# Shaping a minibinder for a STAS domain

The target is a STAS domain protein from Planctomycetaceae.

Target sequence: MPVAPQITNLDQATVVALGPDYKNITEEIVGSASNVLMTAAANEQPNLVLDFADIEFFGSSFIEVLFRVWKRLQQRGGRFALANVSTYCHEVLKTTHLDSIWPVCATVDDAARVLKTPV

Starting 71-residue binder: MTKEEVSEFIFPILIGLNSDDEEKKKAFKELVKDKKNVEFLKKEIKKREKNKRIASLLIDLLERQYKKVNQ

A model of the two together, with the target as the first chain:
């Protein structure tokens, strides 16, 4: 398993996997998570998938990061999707209704496919 | 505002203040300017959301939106 965050290029989307150090995205590491995501959002491919496979918890500051990433992608004509979301994280997204604005998919491949398809 | 109306506005407040729709932004800014509305929404969150970690997160989000409006 990768130890550091991974930014991977697919035809349909840039994929970010933050890795095991980001299991609990607290105030102490939210800034570094933001830096990784904003770097990926500047990639040539404007669509972005955030792979939640290693993320088990996040606080309100990470939600603000996700909005910032989404706004950057929109400015570039891109879209934002989430994949591999745990039960807890998904409940947060449902309760905040963020799953109605960002596709939440079972796998990275499904998320990338959704982003390629026009709404 | 009724309790039912408050429950229906938690999501739009979060999305509206972060959207490009200027009419929705104005409406939500007016709603959250009154601290009584914000405190009422916090009470509704605590009542409705049984997972205390999620309730705390939602309350913190609401406070963030209130601060944005009142900076």
């Amino acid at each position: 398993m990768p130890v550091a965050p991974q930014i991977t290029n697919l035809d349909q989307a840039t994929v970010v996997a933050l890795g095991p150090d980001y299991k609990n995205i607290t105030e102490e590491i939210v800034g570094s998570a933001s830096n990784v995501l904003m770097t990926a959002a500047a990639n040539e491919q404007p669509n972005l998938v955030l792979d939640f496979a290693d993320i088990e918890f996040f606080g309100s500051s990470f939600i603000e990061v996700l909005f910032r990433v989404w706004k950057r992608l929109q400015q570039r004509g891109g879209r934002f999707a989430l994949a591999n979301v745990s039960t807890y994280c998904h409940e947060v997204l449902k309760t905040t209704h963020l799953d109605s604005i960002w596709p939440v998919c079972a796998t990275v491949d499904d998320a990338a496919r959704v982003l390629k398809t026009p709404v | 505002m009724t309790k039912e109306e408050v429950s229906e506005f938690i999501f739009p407040i979060l999305i509206g203040l972060n959207s490009d729709d200027e009419e929705k932004k104005k409406a939500f800014k007016e709603l959250v300017k009154d601290k009584k509305n914000v405190e009422f929404l916090k009470k509704e969150i605590k009542k409705r959301e049984k997972n205390k970690r999620i309730a705390s997160l939602l309350i913190d989000l609401l406070e963030r939106q209130y601060k944005k409006v009142n900076q």

The target's site is largely helical, combining hydrophobic residues such as Ile63, Phe67 and Val92 with polar ones such as Ser60, Glu64 and Lys71. The binder presents its first and fourth helices to it.

All structures and outcomes here are computed by a prediction model, not measured. Each trial modifies the parent, the best design so far.

## L57N, D60S and R64S

What do these substitutions in helix 4 do? They are expected to hurt badly. In the parent, binder Leu57 lies against target Ile63 and Val92, while Asp60 and Arg64 hydrogen-bond to target Ser60. The variant cannot be placed reliably, perhaps partly because polar asparagine suits that greasy patch poorly.

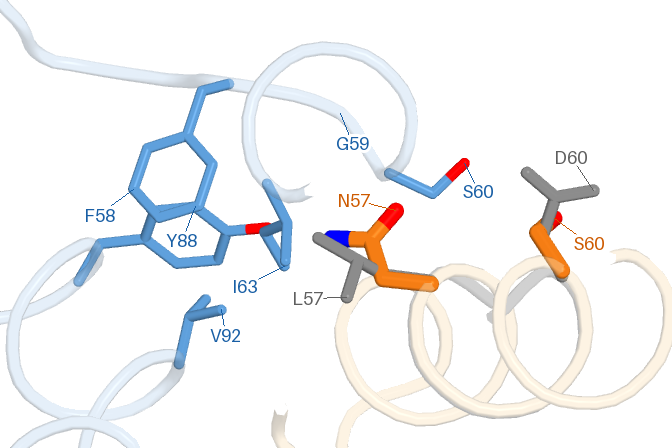
L57N and D60S, overlaid on the parent's pose near target Ser60, Ile63 and Val92, with old side chains gray, new ones orange and target residues blue. Here and below, any dashes link polar atoms that lie close in one sampled model; the text follows the consensus of the predictions, so the two can differ.

## F11I and R64K

How does this pair fare? The modelled interaction is essentially unchanged, so the parent stays. Binder position 11, in helix 1, trades target Thr96 and His97 for Phe67 and Leu98. Lys64 drops the hydrogen bond to target Ser60 but remains positively charged beside target Glu64.

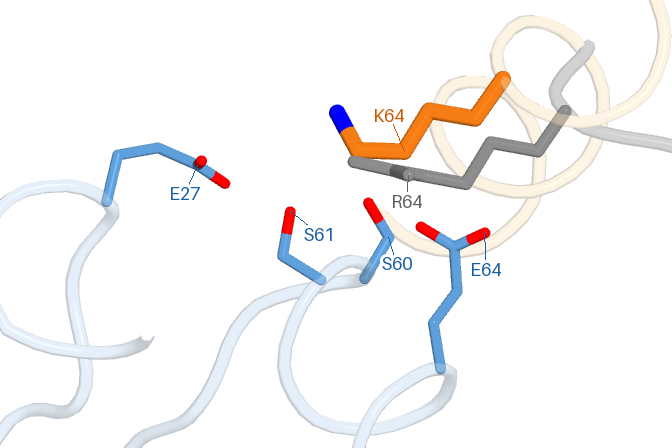
R64K with target Glu27, Ser60, Ser61 and Glu64.

## R53S and K68D

What happens when helix 4 gives up these positive charges? Binding becomes far less likely, by the model, and no dependable pose emerges. Binder Arg53 had rested on target Phe57 and Tyr88, and Lys68 had formed a salt bridge with target Glu64. Serine has little reach, and aspartate may repel that glutamate.

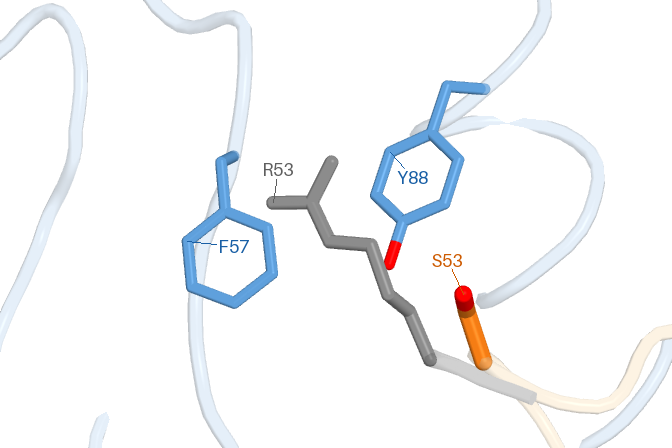
R53S with target Phe57 and Tyr88.

## F11Y and L57V

Does an added hydroxyl plus a shorter side chain make a difference? The modelled interaction gets weaker, and the pose is uncertain. Valine may underfill the space between target Ile63 and Val92, or tyrosine may fit poorly near target Thr96 and His97.

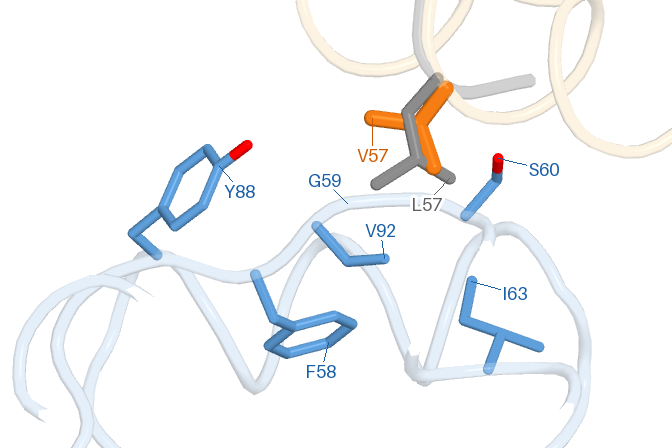
L57V with target Ser60, Ile63 and Val92.

## D34S and L57F

What about a loop serine and a ring at 57? This pair is expected to help and joins the parent. Binder Phe57 keeps leucine's contacts and adds target Phe58, while binder Leu14 reaches target Ile63. Position 34 makes no steady contact, so better filling by the ring is the likelier, though unproven, cause.

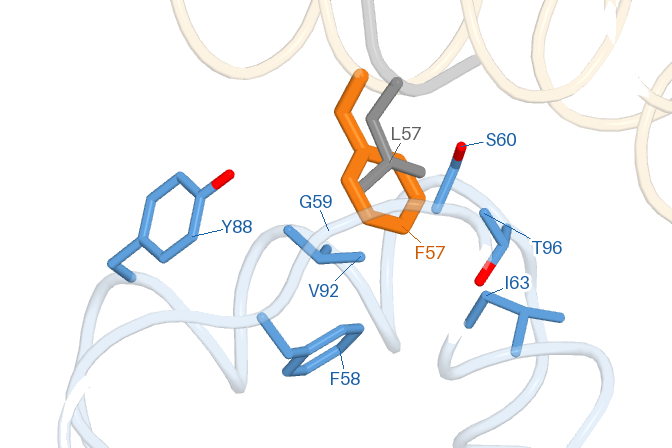
L57F with target Phe58, Ile63 and Val92.

## F57H and L58Y

How do histidine and tyrosine do here? The modelled interaction gets much weaker, with no trustworthy pose. Histidine puts a polar ring into the hydrophobic patch, and tyrosine may crowd target Thr95, where binder Leu58 rested.

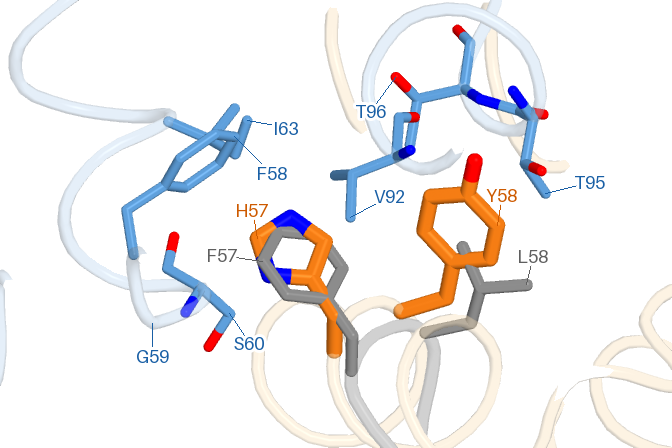
F57H and L58Y, overlaid on the parent's pose near target Ile63, Val92 and Thr95.

## R48N, I59V and Q65L

Where does this trio lead? It is expected to help greatly, and all three are carried forward. The contacts do not explain why. Binder positions 48 (helix 3) and 59 (helix 4) have no steady target partner, and 65 only grazes target Glu64 before and after. In helix 1, Ile10 gains target Thr96 while Ser7 loses its hydrogen bond to target Thr95.

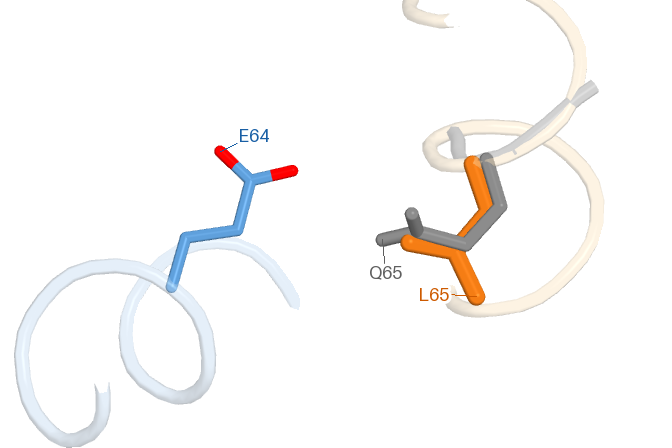
Q65L with target Glu64.

## R53Y and I54M

What comes of changing these neighbors in helix 4? The design is less likely to bind, by the model. Both parent residues lean on target Tyr88, whereas binder Tyr53 hardly reaches it and Met54 retains only target Glu91, Val92 and Thr95. Uncovering Tyr88 may be the cost.

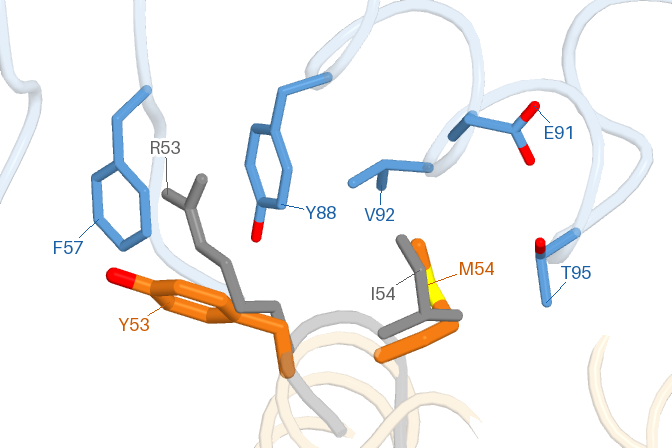
I54M and R53Y with target Tyr88, Glu91, Val92 and Thr95.

## S7A and L61F

What follows from alanine in helix 1 and another ring in helix 4? A large loss of predicted binding. Binder Ala7 touches target His97, but Phe61 loses leucine's contact with target Ile63, and helix 1 gives up contacts with target Thr96 and Leu98. The ring may be too bulky, and new hydrogen bonds to target Ser60 do not compensate.

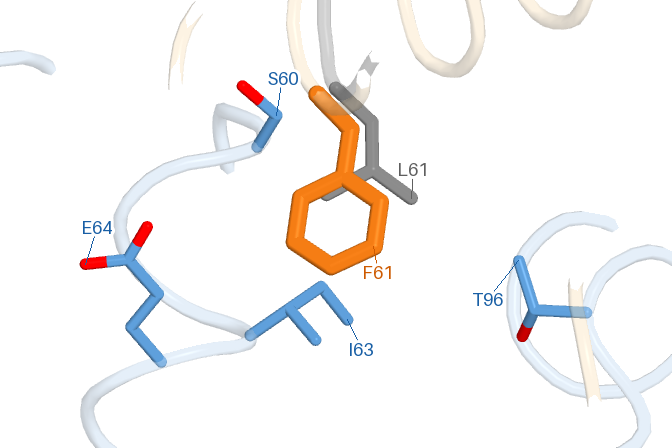
L61F with target Ser60, Ile63 and Glu64.

## F28A and L62V

How does the binder take smaller side chains in helices 2 and 4? The modelled interaction gets stronger, and this becomes the parent. Neither position steadily touches the target, so the effect is presumably indirect. Binder Ser7 regains its hydrogen bond to the backbone of target Thr95, while Ile10 and Phe11 leave target Thr96.

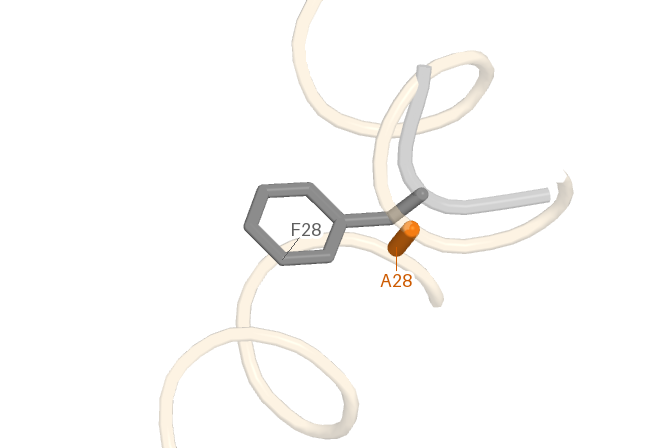
F28A, with no target residue close enough to draw.

## R53Q and F57L

What if leucine returns to 57, alongside glutamine at 53? The pair is expected to hurt. Binder Gln53 still meets target Tyr88, but Leu57 falls short of target Ile63, and the salt bridge from binder Lys68 to target Glu64 disappears. This again suggests the larger ring fits better.

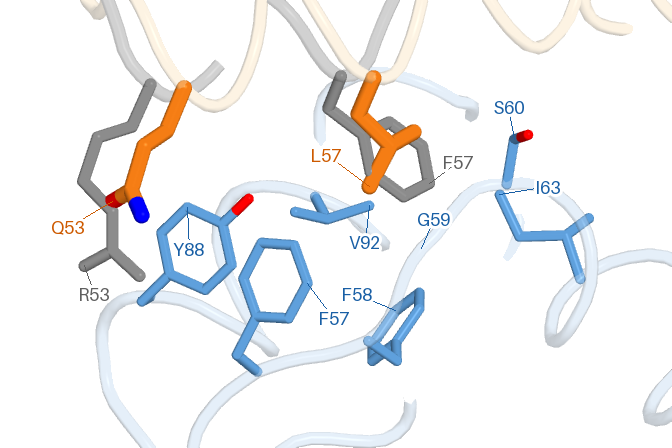
F57L and R53Q with target Ile63, Tyr88 and Val92.

## F57I and R64Y

How do isoleucine and tyrosine compare with the parent's residues? By the model, binding is much less likely. Binder Ile57 leaves target Phe58 through Ser60 and Ile63, touching target Phe57, Tyr88 and Val92 instead. Binder Tyr64 hydrogen-bonds to target Glu64 but, being uncharged, cannot keep arginine's salt bridge with target Glu27.

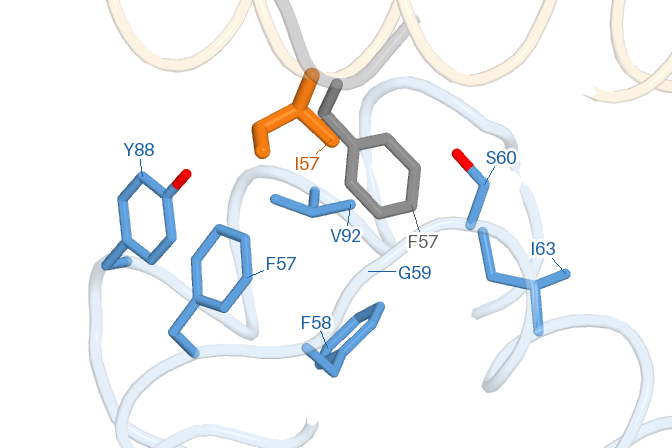
F57I with target Phe57, Ile63, Tyr88 and Val92.

## D60S and R64K

What do these earlier substitutions do together? Predicted binding holds about level, and neither is kept. Binder Ser60 hydrogen-bonds to target Ser60, which aspartate was only brushing, and Lys64 preserves the bridge to target Glu27. The first trial's loss therefore more likely came from L57N or R64S.

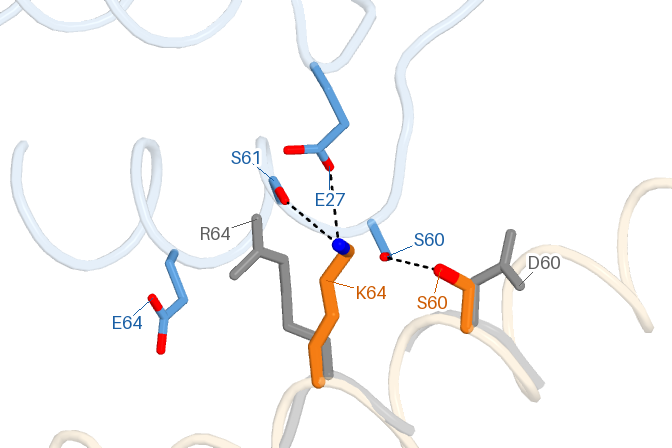
R64K and D60S with target Glu27, Ser60 and Ser61.

## F11L and I54A

What is the effect of trimming both interface helices? The modelled interaction weakens sharply. Binder Leu11 keeps target His97 and Ile101 but loses Leu98. Ala54 reaches only target Thr95, giving up Tyr88, Glu91 and Val92. Since isoleucine seemed tolerated at 11 earlier, the gap at 54 may matter more.

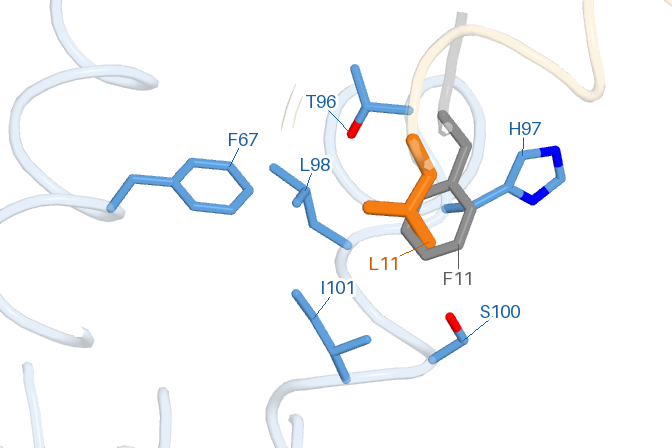
F11L with target His97, Leu98 and Ile101.

## E49Q and Y66H

Do a loop glutamine and a helix 4 histidine matter? The model sees little difference, and the parent remains. Binder Gln49 just skims target Thr95, and position 66 has no lasting contact with either side chain.

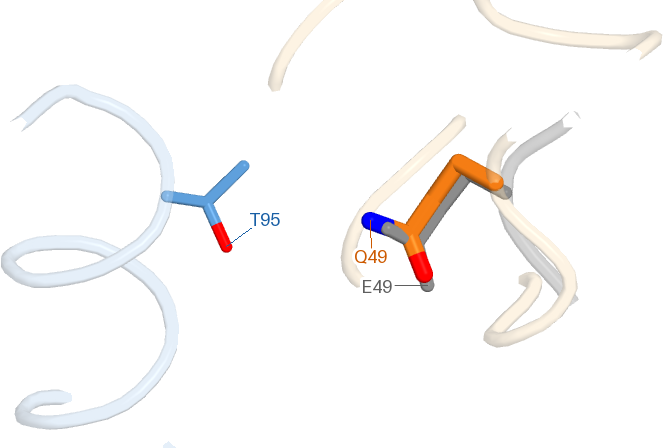
E49Q with target Thr95.

## V6I and E49Q

And if that glutamine comes with isoleucine in helix 1? The design is more likely to bind, by the model, and both are kept. Binder Gln49 again skims target Thr95, while position 6 still lacks a steady partner. The contacts leave the gain unexplained, and neither substitution is tested alone.

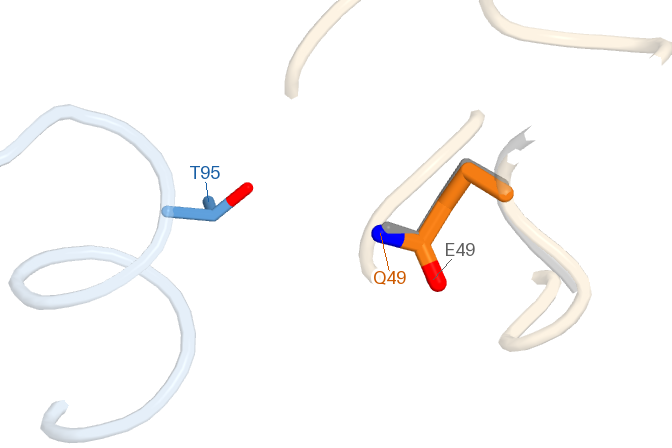
E49Q beside target Thr95.

## The resulting design

The best design carries V6I, F28A, D34S, R48N, E49Q, L57F, I59V, L62V and Q65L. Its interface is confidently modelled, and it is predicted to be far more likely to bind than the start.

Final sequence: MTKEEISEFIFPILIGLNSDDEEKKKAAKELVKSKKNVEFLKKEIKKNQKNKRIASFLVDLVERLYKKVNQ

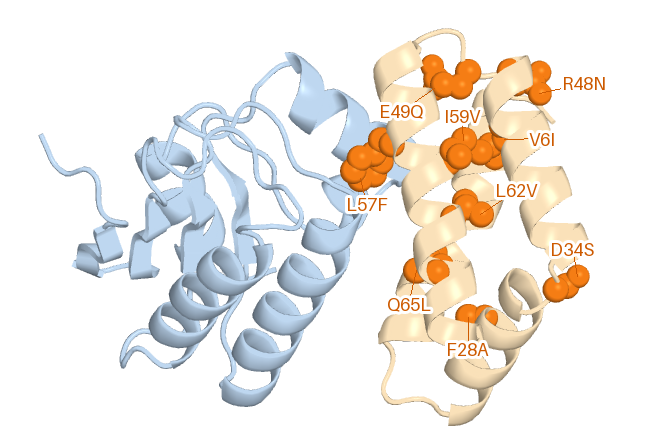
The final complex, with the target pale blue, the binder pale orange and side chains that differ from the start as orange spheres.

## What this target wants

The predictions favor a hydrophobic center on binder helix 4: Phe57 against target Phe58, Ile63 and Val92, flanked by Ile54, Leu58 and Leu61, with Arg53 along target Tyr88. From helix 1, Phe11 covers target His97, Leu98 and Ile101, Leu14 and Ile15 meet target Phe67, and Ser7 hydrogen-bonds to the backbone of target Thr95.

Around the edge, the model favors complementary charges: binder arginine or lysine at 64 for target Glu27, Lys68 for target Glu64, and Asp20 for target Lys71. Positions outside the interface are also worth varying.

Because substitutions came in groups, the warnings are inferences. The predictions disfavor designs with polar or smaller side chains at binder position 57, alanine or methionine at 54, aromatic rings at 58 or 61, or loss of positive charge at 53, 64 or 68.